# Side-chain swaps in a nanobody against a methyltransferase domain

The target was a methyltransferase type 11 domain-containing protein from the TACK group.

Target sequence: MSTAMVFERLWSRYDRWYERNRVIAENELRAVQGLGLRGRGVEVGVGTGWFASRLGVEYGVDPSTAMLRVARRRGVEAVQGVGEALPLRSGSMDYVLLIVTLCFVDDPAAVVEEAARVARRGGSVAACIVPRDSAWGRYYMERRTESPFYRVARFYTVSEVEDMMREAGLMIDAYSSVLRFPPWGKPVEEEPEPSPRGGFVCVKAVKP

Starting nanobody, numbered sequentially: EVQLVESGGGLVQAGGSLRLSCVASGIDIKFLLMAWYRQPPGNERDWVATILNSNTGYADSVKGRFTVSRDNAKNTLYLQMNSLEPEDTATYYCWDFLLDIWGQGTLVTVSS

Folding the sequences together gives this model.
């Protein structure tokens, strides 16, 4: 199997959702940008680097070496690892970013603990989710989708993520949210709101 | 060369059980999104079950009766099928999302 064929398949298969759903994807990107994260950061569950490359996140972690090859071509310093045991030194990052990652890991609380360990004192941990109790969370759970990933996702509420962050010793700092229009409706361009309400909600916490 | 090879199909009476296997070679299935599909005679291929890490999802028609699992040491995906019904008769395929590859399939026939 040629390297070019593998790369073409990964790009086509993994990123196609973002291309087909550009308004939604751009809204989500703006929600993450609304957190104002600065400095040296890492995205845990970096995948192909779609978010990291557009946000300027320097580092990425993903268990899939095929995904890492794509992320590296996008300029991300991508390393192999799992969120429950990050291959990063304690206190090494200004921020740790978990974008739609917790719903796919075996132990989301352990991932948040590792994120807290890796963040420096005064640094941030941010997690972005599709809340279970949102119109979008219910829509994805109740309907067949083109994305096979939502067929296996475990959806969490904002409160459950906040509890994980508090248990990891983090202090909740801010919210950034989008996707306030119905999931069955025509996509609408949005500016993020600093609230925990929406179909895509980022929770930012600070390591004291 | 990457291959997925299904086995374990056969003829079984309604109410019976079967365990399908999908052995992967040339690719490590640990951490991959993988799925089972089935194609009933004369019909389109239907989704059955998906697995990613410990997360699983099932089509409504098989929920509670079928279980997808993986043995990473053997690089093998399984589908345990219980309480089989004639409507479960189909060729069963395993599928890998990353490379979009399919096995050749294994036929399951459920007699009444």
């Amino acid at each position: 199997m040629s390297t070019a064929m593998v790369f073409e398949r990964l790009w086509s298969r993994y990123d196609r959702w973002y291309e087909r759903n550009r308004v939604i994807a751009e809204n989500e990107l703006r929600a993450v940008q609304g957190l104002g994260l600065r400095g040296r950061g890492v995205e845990v569950g970096v995948g192909t680097g779609w978010f990291a490359s557009r946000l300027g996140v320097e580092y990425g972690v993903d268990p899939s070496t095929a995904m890492l090859r794509v992320a590296r071509r996008r300029g991300v310093e991508a390393v192999q690892g799992v969120g429950e045991a990050l291959p990063l030194r304690s206190g090494s990052m200004d921020y740790v970013l978990l974008i739609v990652t917790l719903c796919f890991v075996d132990d989301p609380a352990a991932v948040v603990e590792e994120a807290a360990r890796v963040a420096r004192r005064g640094g941030s941990v941010a997690a972005c989710i599709v809340p279970r109790d949102s119109a979008w969370g219910r829509y994805y759970m109740e309907r067949r989708t083109e994305s096979p990933f939502y067929r296996v996702a475990r959806f969490y509420t904002v409160s459950e993520v906040e509890d994980m962050m508090r248990e990891a010793g983090l202090m909740i700092d801010a919210y950034s949210s989008v996707l306030r229009f119905p999931p069955w409706g025509k996509p609408v361009e949005e500016e993020p709101e600093p609230s925990p309400r929406g179909g895509f909600v980022c929770v930012k916490a600070v390591k004291p | 060369e990457v291959q997925l090879v299904e086995s374990g199909g056969g003829l079984v009476q309604a109410g019976g059980s079967l365990r399908l296997s999908c052995v992967a070679s040339g690719i490590d299935i640990k951490f991959l999104l993988m799925a089972w599909y089935r194609q009933p005679p004369g019909n389109e291929r239907d989704w059955v079950a998906t697995i990613l890490n410990s997360n699983t999802g099932y089509a409504d028609s098989v929920k509670g009766r079928f279980t997808v699992s993986r043995d990473n040491a053997k690089n093998t995906l399984y589908l345990q099928m219980n309480s089989l019904e004639p409507e479960d008769t189909a060729t069963y395929y395993c599928w890998d999302f990353l490379l979009d590859i399919w096995g050749q399939g294994t036929l399951v026939t459920v007699s009444s």

All structures and effects on binding here are a model's predictions, not measurements.

## Trial 1

The swaps were L52F and N55M in CDR2 and L98R in CDR3. Leu52 had touched the target's Phe104, Phe149 and Val152, and Leu98 its Leu10 and Ala66. Asn55 had hydrogen-bonded to target Arg154 and the backbone of Cys103 and Val152.

The nanobody ended up a much weaker predicted binder than the start, which remained the working design. No reliable placement emerged. Methionine may have been too long for Asn55's niche, but no swap was tested alone.

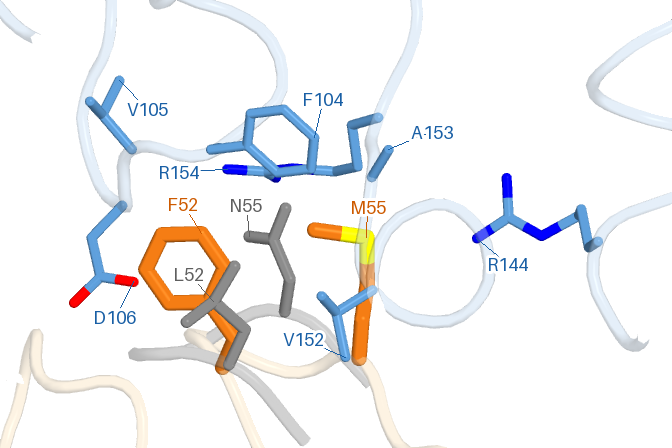
N55M and L52F near target Phe104, Val152 and Arg154, with old side chains gray, new ones orange and target residues blue. Only one of the repeated predictions is pictured each time, with dashes for its possible hydrogen bonds; only those that persist from model to model count as bonds in the text.

## Trial 2

L33H in CDR1 replaced a leucine lying against target Pro148 and Phe149. In CDR2, T50S and A59P changed residues that met target Val152 and grazed Arg144, respectively.

Carrying these, the binder was greatly impaired in predicted binding and could not be placed confidently. Histidine and serine perhaps offered this nonpolar patch too little hydrophobic surface.

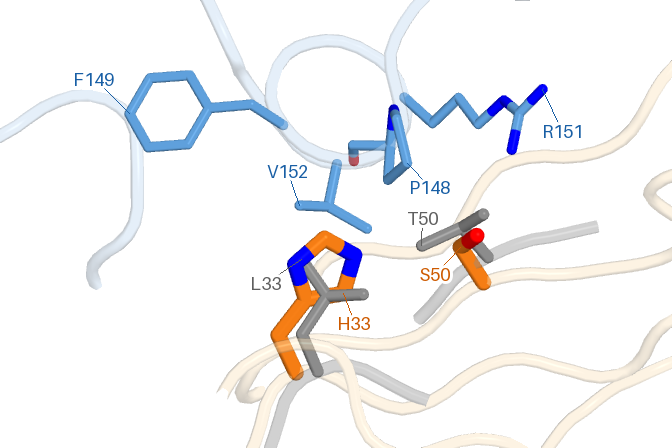
L33H and T50S beside target Pro148, Phe149 and Val152.

## Trial 3

S54Q and T56F altered CDR2, and D100W altered CDR3. Ser54 had hydrogen-bonded to target Asp106 and Arg154, Thr56 had brushed Arg151 and Val152, and Asp100 had formed salt bridges with Arg9 and Arg13.

Placed in the working design, these swaps shifted predicted binding very unfavorably, leaving its geometry uncertain. All three added bulk, and tryptophan could not supply aspartate's charge.

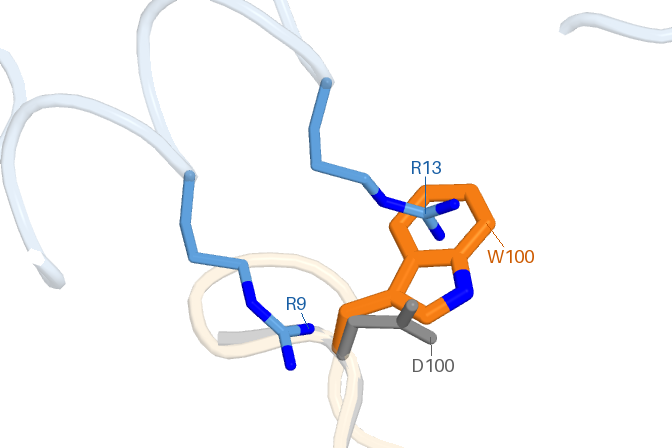
D100W, overlaid on the earlier pose, near target Arg9 and Arg13.

## Trial 4

N53Q and N55K in CDR2 accompanied L98F in CDR3. Both asparagines had hydrogen-bonded to the target backbone, Asn53 at Phe104, while Leu98 had met Leu10 and Ala66.

The result was a far weaker predicted binder with no trustworthy pose. Longer CDR2 side chains may have overshot the backbone, and lysine would have put positive charge near target Arg154.

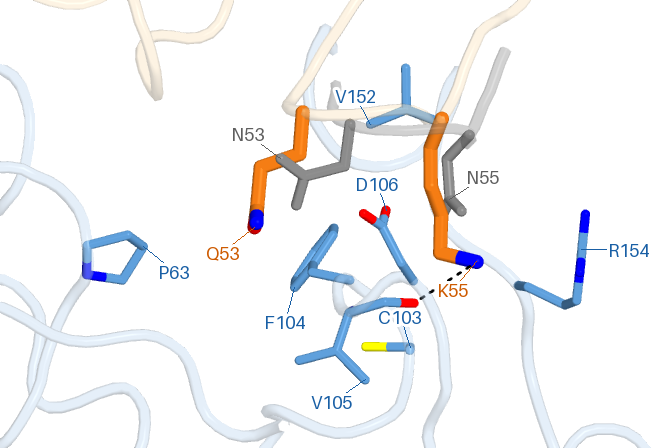
N55K and N53Q near target Cys103, Phe104 and Arg154.

## Trial 5

K30S changed a CDR1 lysine without a steady contact, and L98R and L99V changed CDR3. Leu98 had touched target Leu10 and Ala66. Leu99 had touched Met1 and Val6, its backbone hydrogen-bonding to Arg9.

Carrying these swaps, the binder was improved in predicted binding and became the working design. Arg98 lay along target Val6, Arg9 and Leu10, Val99 kept leucine's contacts, and Ser30 grazed Ser64. The binder's Ile27, Phe31 and Leu32 gained contacts, although Phe31 left target Val82 and Asn53 and Ser54 each lost a hydrogen bond. A closer fit to the target's first helix may explain the gain.

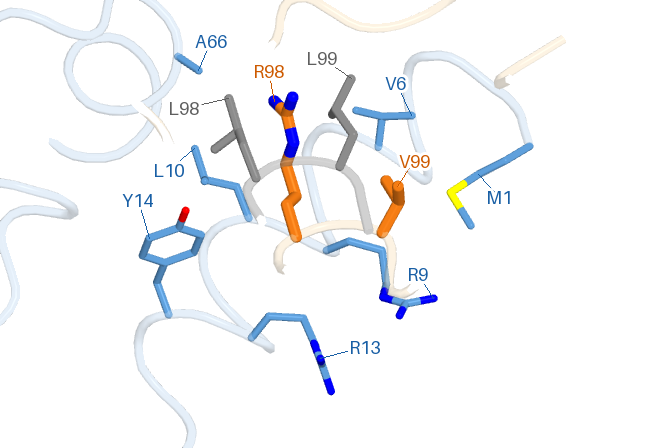
L98R and L99V beside target Val6, Arg9 and Leu10.

## Trial 6

T50Y and I51F changed CDR2 residues at target Val152, which Ile51 only skimmed. F97M removed a CDR3 ring touching target Arg13, Tyr14, Pro148 and Phe149.

These swaps moved predicted binding sharply for the worse, with no dependable placement. Flexible methionine may have bridged the two target helices poorly, or the new rings may have crowded CDR2.

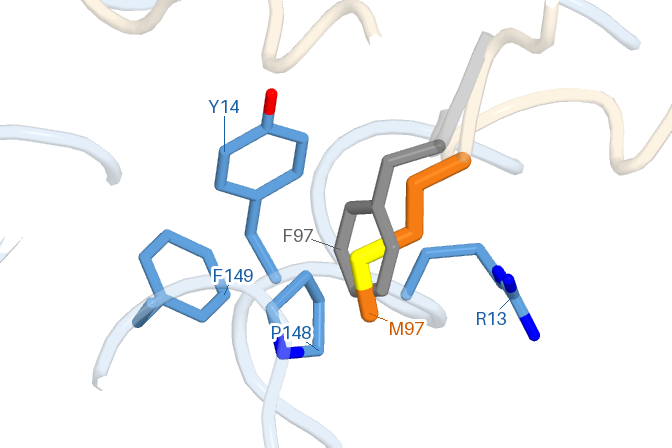
F97M, overlaid on the earlier pose, among target Arg13, Tyr14, Pro148 and Phe149.

## Trial 7

Y58H changed a CDR2 residue lacking steady contacts. In CDR3, V99N replaced the valine against target Met1 and Val6, and D100F the aspartate against Arg13.

The nanobody ended up a much weaker predicted binder, its position unresolved. Polar asparagine probably suited those hydrophobic neighbors poorly, and phenylalanine removed negative charge near the target's arginines.

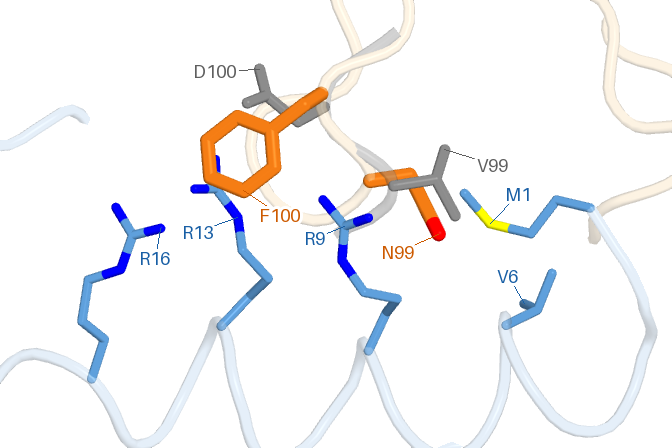
V99N and D100F, overlaid on the earlier pose, near target Met1, Val6 and Arg13.

## Trial 8

N55R replaced the CDR2 asparagine hydrogen-bonded to target Cys103, Val152 and Arg154. R98M and V99L changed the CDR3 pair lying along target Met1, Val6, Arg9 and Leu10.

Carrying these, the binder was severely impaired in modelled binding and had no convincing pose. Position 55 had again received a long side chain, possibly one repelled by target Arg154.

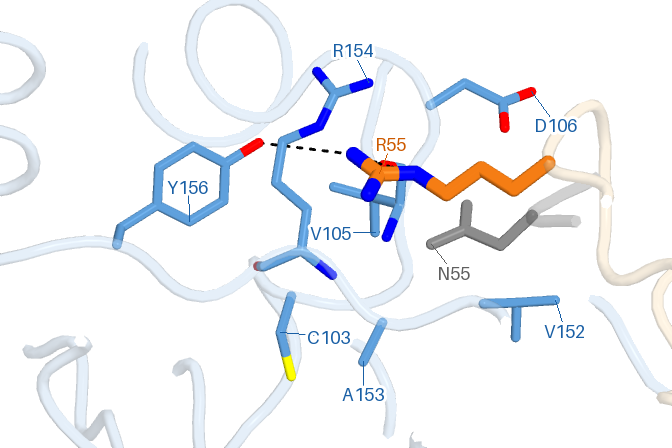
N55R near target Asp106, Val152 and Arg154.

## Trial 9

L52F, N55V and Y58Q all lay in CDR2. Leu52 had touched target Phe104, Phe149 and Val152, Asn55 had hydrogen-bonded to Cys103, Val152 and Arg154, and Tyr58 had no steady partner.

Together they shifted predicted binding favorably and were carried forward. Phe52 joined the target's aromatic Tyr14, Phe104 and Phe149, while Val55 nestled against Phe104, Val105, Val152 and Arg154. Gln58 had no lasting contact, and Asn53 regained its hydrogen bond. Compact hydrophobic packing apparently could replace Asn55's bonds. With Phe52 and Arg98 both accommodated, N55M became the likeliest culprit in trial 1.

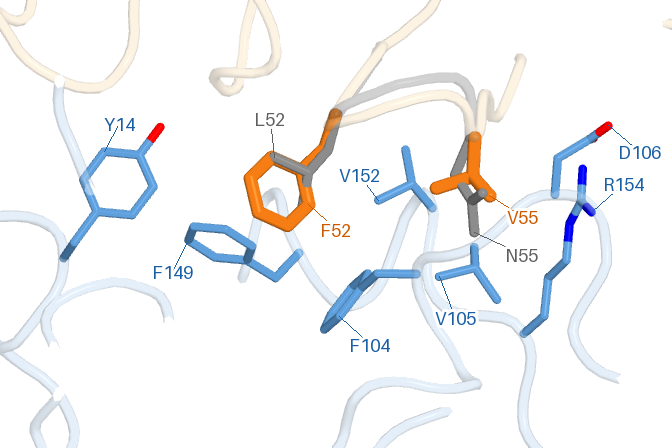
N55V and L52F among target Tyr14, Phe104, Val105 and Phe149.

## Trial 10

S54R replaced a CDR2 serine skimming target residues 104 to 106. In CDR3, F97Y altered the ring between target Arg13, Tyr14, Pro148 and Phe149, and V99I the valine against Met1 and Val6.

The variant ended up a far weaker predicted binder. Arg54 formed a salt bridge with target Glu84, and Tyr97 added a hydrogen bond to Arg13's backbone. However, Ile99 moved to Leu10, and the binder's Ile27 and Leu32 lost contacts with the first helix, which may have outweighed the polar gains.

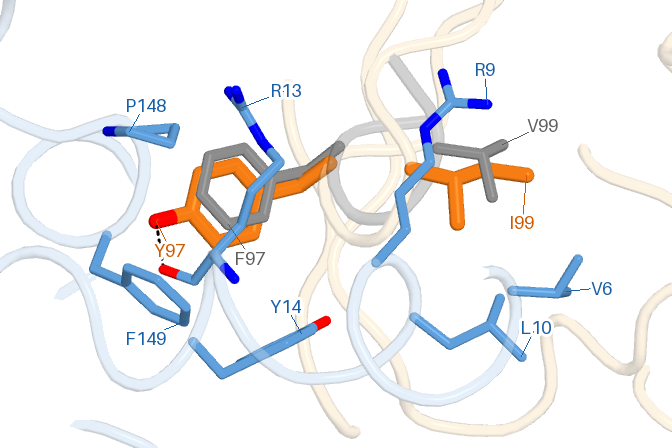
F97Y and V99I near target Leu10, Arg13 and Tyr14.

## Trial 11

F31Y and L33E in CDR1 joined F97A in CDR3. Phe31 had touched target Pro63 and Ser64, while Leu33 and Phe97 had shared Pro148 and Phe149.

Carrying these, the binder was heavily impaired in predicted binding, with no credible placement. Alanine likely left a cavity, and glutamate brought charge to a nonpolar surface.

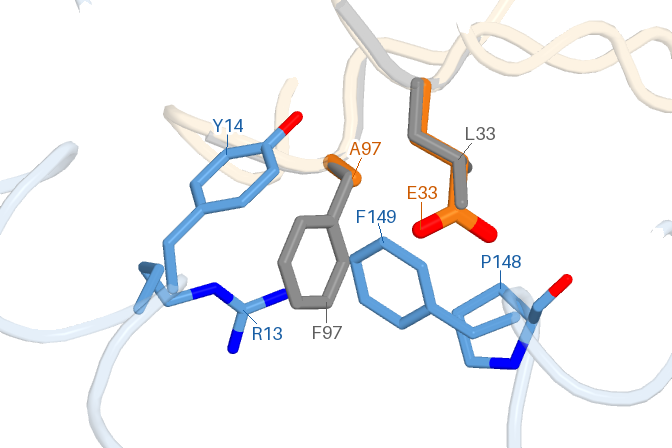
F97A and L33E, overlaid on the earlier pose, near target Tyr14, Pro148 and Phe149.

## Trial 12

G26S, I27V and L33R changed CDR1. Gly26 had no steady contact, Ile27 had touched target Val6, and Leu33 had covered Pro148 and Phe149.

In the working design, they shifted predicted binding very unfavorably, and the pose became uncertain. Arginine, like histidine and glutamate before it, was plausibly too polar for position 33.

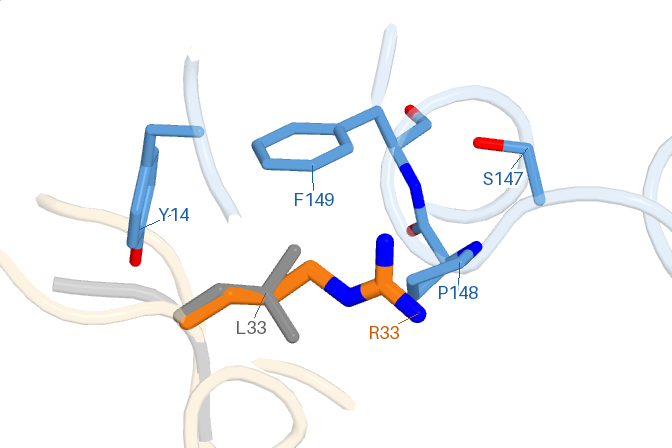
L33R, overlaid on the earlier pose, beside target Pro148 and Phe149.

## Trial 13

F31V in CDR1 accompanied F52Y and G57N in CDR2. Phe31 had met target Pro63 and Ser64, Phe52 had sat in the aromatic cluster, and Gly57 had grazed Arg151 and Val152.

The outcome was a much weaker predicted binder that could not be positioned reliably. Tyrosine's hydroxyl may have been costly to bury, or valine too short to replace Phe31.

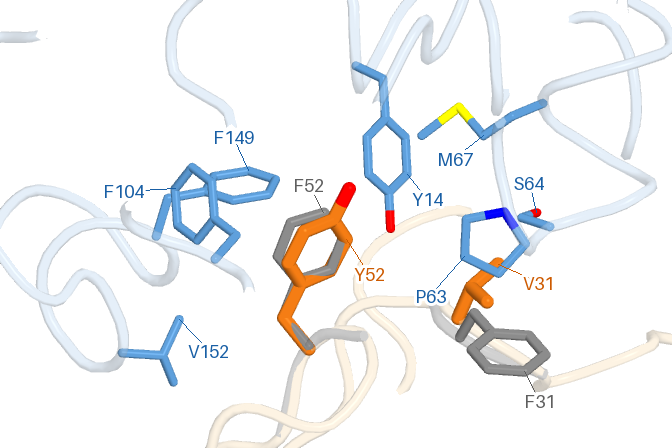
F52Y and F31V, overlaid on the earlier pose, near target Tyr14, Pro63 and Phe104.

## Trial 14

N53R replaced the CDR2 asparagine bonded to target Phe104's backbone. R98F and V99L changed the CDR3 pair along the target's first helix.

Carrying these, the binder was greatly impaired in predicted binding. Arg53 paired with target Asp62, Leu99 still touched Val6, and Phe98 reached Leu10, Tyr14, Met67 and Phe149. The binder's Leu32 lost Leu10 and Tyr14, and Leu33 lost its backbone hydrogen bond to Tyr14, suggesting that the new ring displaced CDR1.

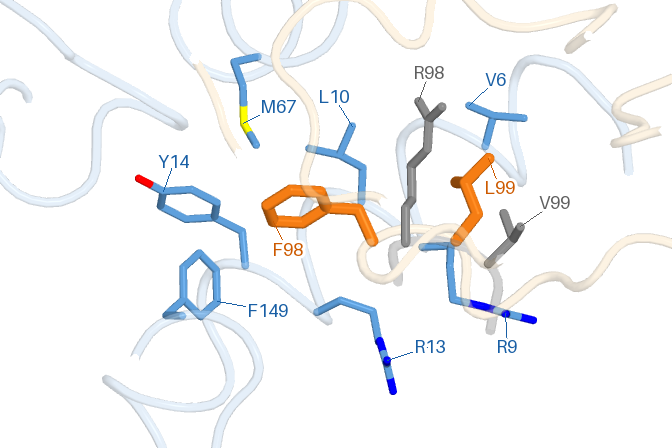
R98F and V99L near target Val6, Leu10, Tyr14 and Met67.

## Trial 15

L32F changed a CDR1 leucine touching target Leu10, Tyr14 and Met67. F52L and V99L restored the starting leucines at the aromatic cluster and beside target Met1 and Val6.

These swaps moved predicted binding strongly for the worse. Phe32 traded target Leu10 for Ser64 and Ala66, Leu52 lacked the Tyr14 contact, and Leu99 shifted to Leu10. The binder's Asp60 gained a salt bridge with target Arg144, but Ile27 and Arg98 left Val6 and Asn53 lost its hydrogen bond. The grip on the first helix had probably loosened.

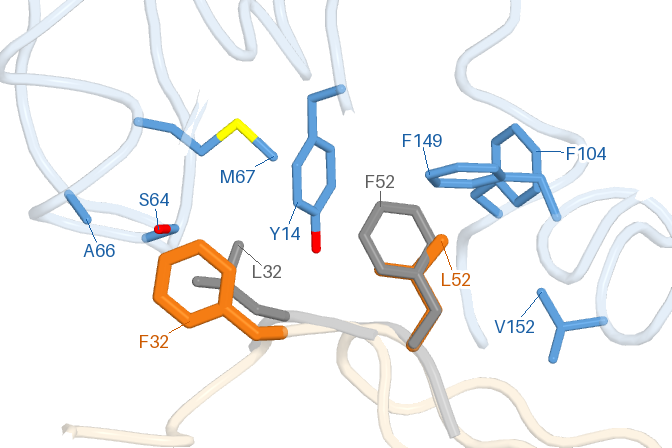
L32F and F52L near target Tyr14, Met67 and Phe104.

## Trial 16

I27F in CDR1 accompanied T50D and S54R in CDR2. Ile27 had touched target Val6, Thr50 had touched Val152, and Ser54 had skimmed residues 104 to 106.

The nanobody ended up a far weaker predicted binder without a settled pose. Aspartate against a valine was one plausible cause, and added bulk at the other positions another.

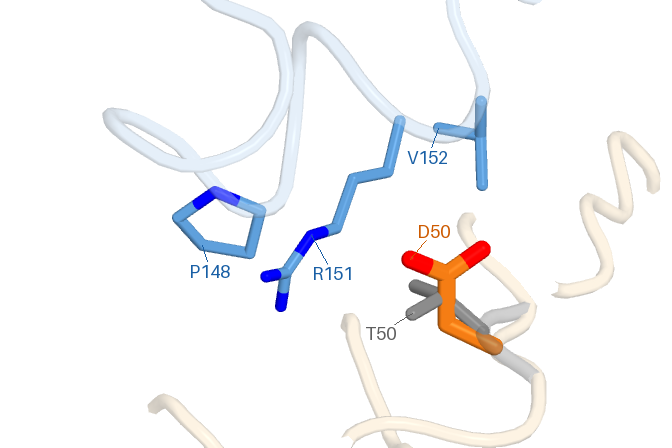
T50D, overlaid on the earlier pose, near target Arg151 and Val152.

## What the target favored

The best design came from trial 9 and carried K30S, L52F, N55V, Y58Q, L98R and L99V. Its predicted binding far exceeded the start's, with moderate confidence in the interface.

Final sequence: EVQLVESGGGLVQAGGSLRLSCVASGIDISFLLMAWYRQPPGNERDWVATIFNSVTGQADSVKGRFTVSRDNAKNTLYLQMNSLEPEDTATYYCWDFRVDIWGQGTLVTVSS

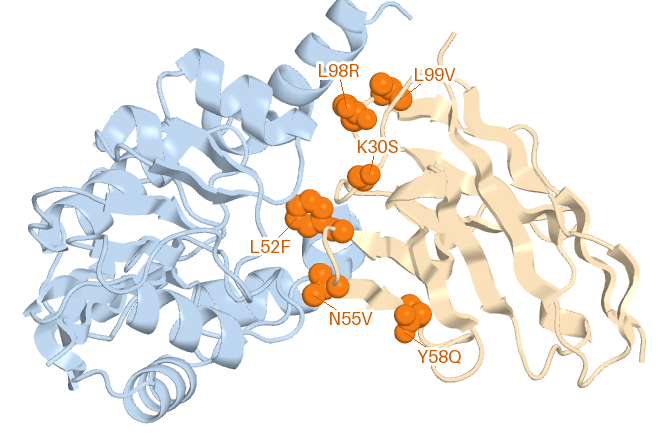
The final complex, with the target pale blue, the binder pale orange and side chains differing from the start as orange spheres.

Because swaps came in threes, preferences at single positions remained inferences. The predictions favored a hydrophobic center, with the binder's Leu32, Leu33, Phe52 and Phe97 around target Tyr14 and Phe149. In CDR2 they favored compact side chains: Thr50 and Val55 by target Val152, and Asn53 bonded to Phe104's backbone. The target's first helix was best matched by Ile27, Arg98, Val99 and Asp100. Binder Phe31 covered target Pro63, and framework Tyr37 and Trp47 held Arg151.

The predictions argued against polar residues at binder position 33, longer side chains at 53 to 55, rings at 98 or 100, and replacing Thr50 or Phe97. New salt bridges did not rescue predicted binding when packing against the target's first helix was lost.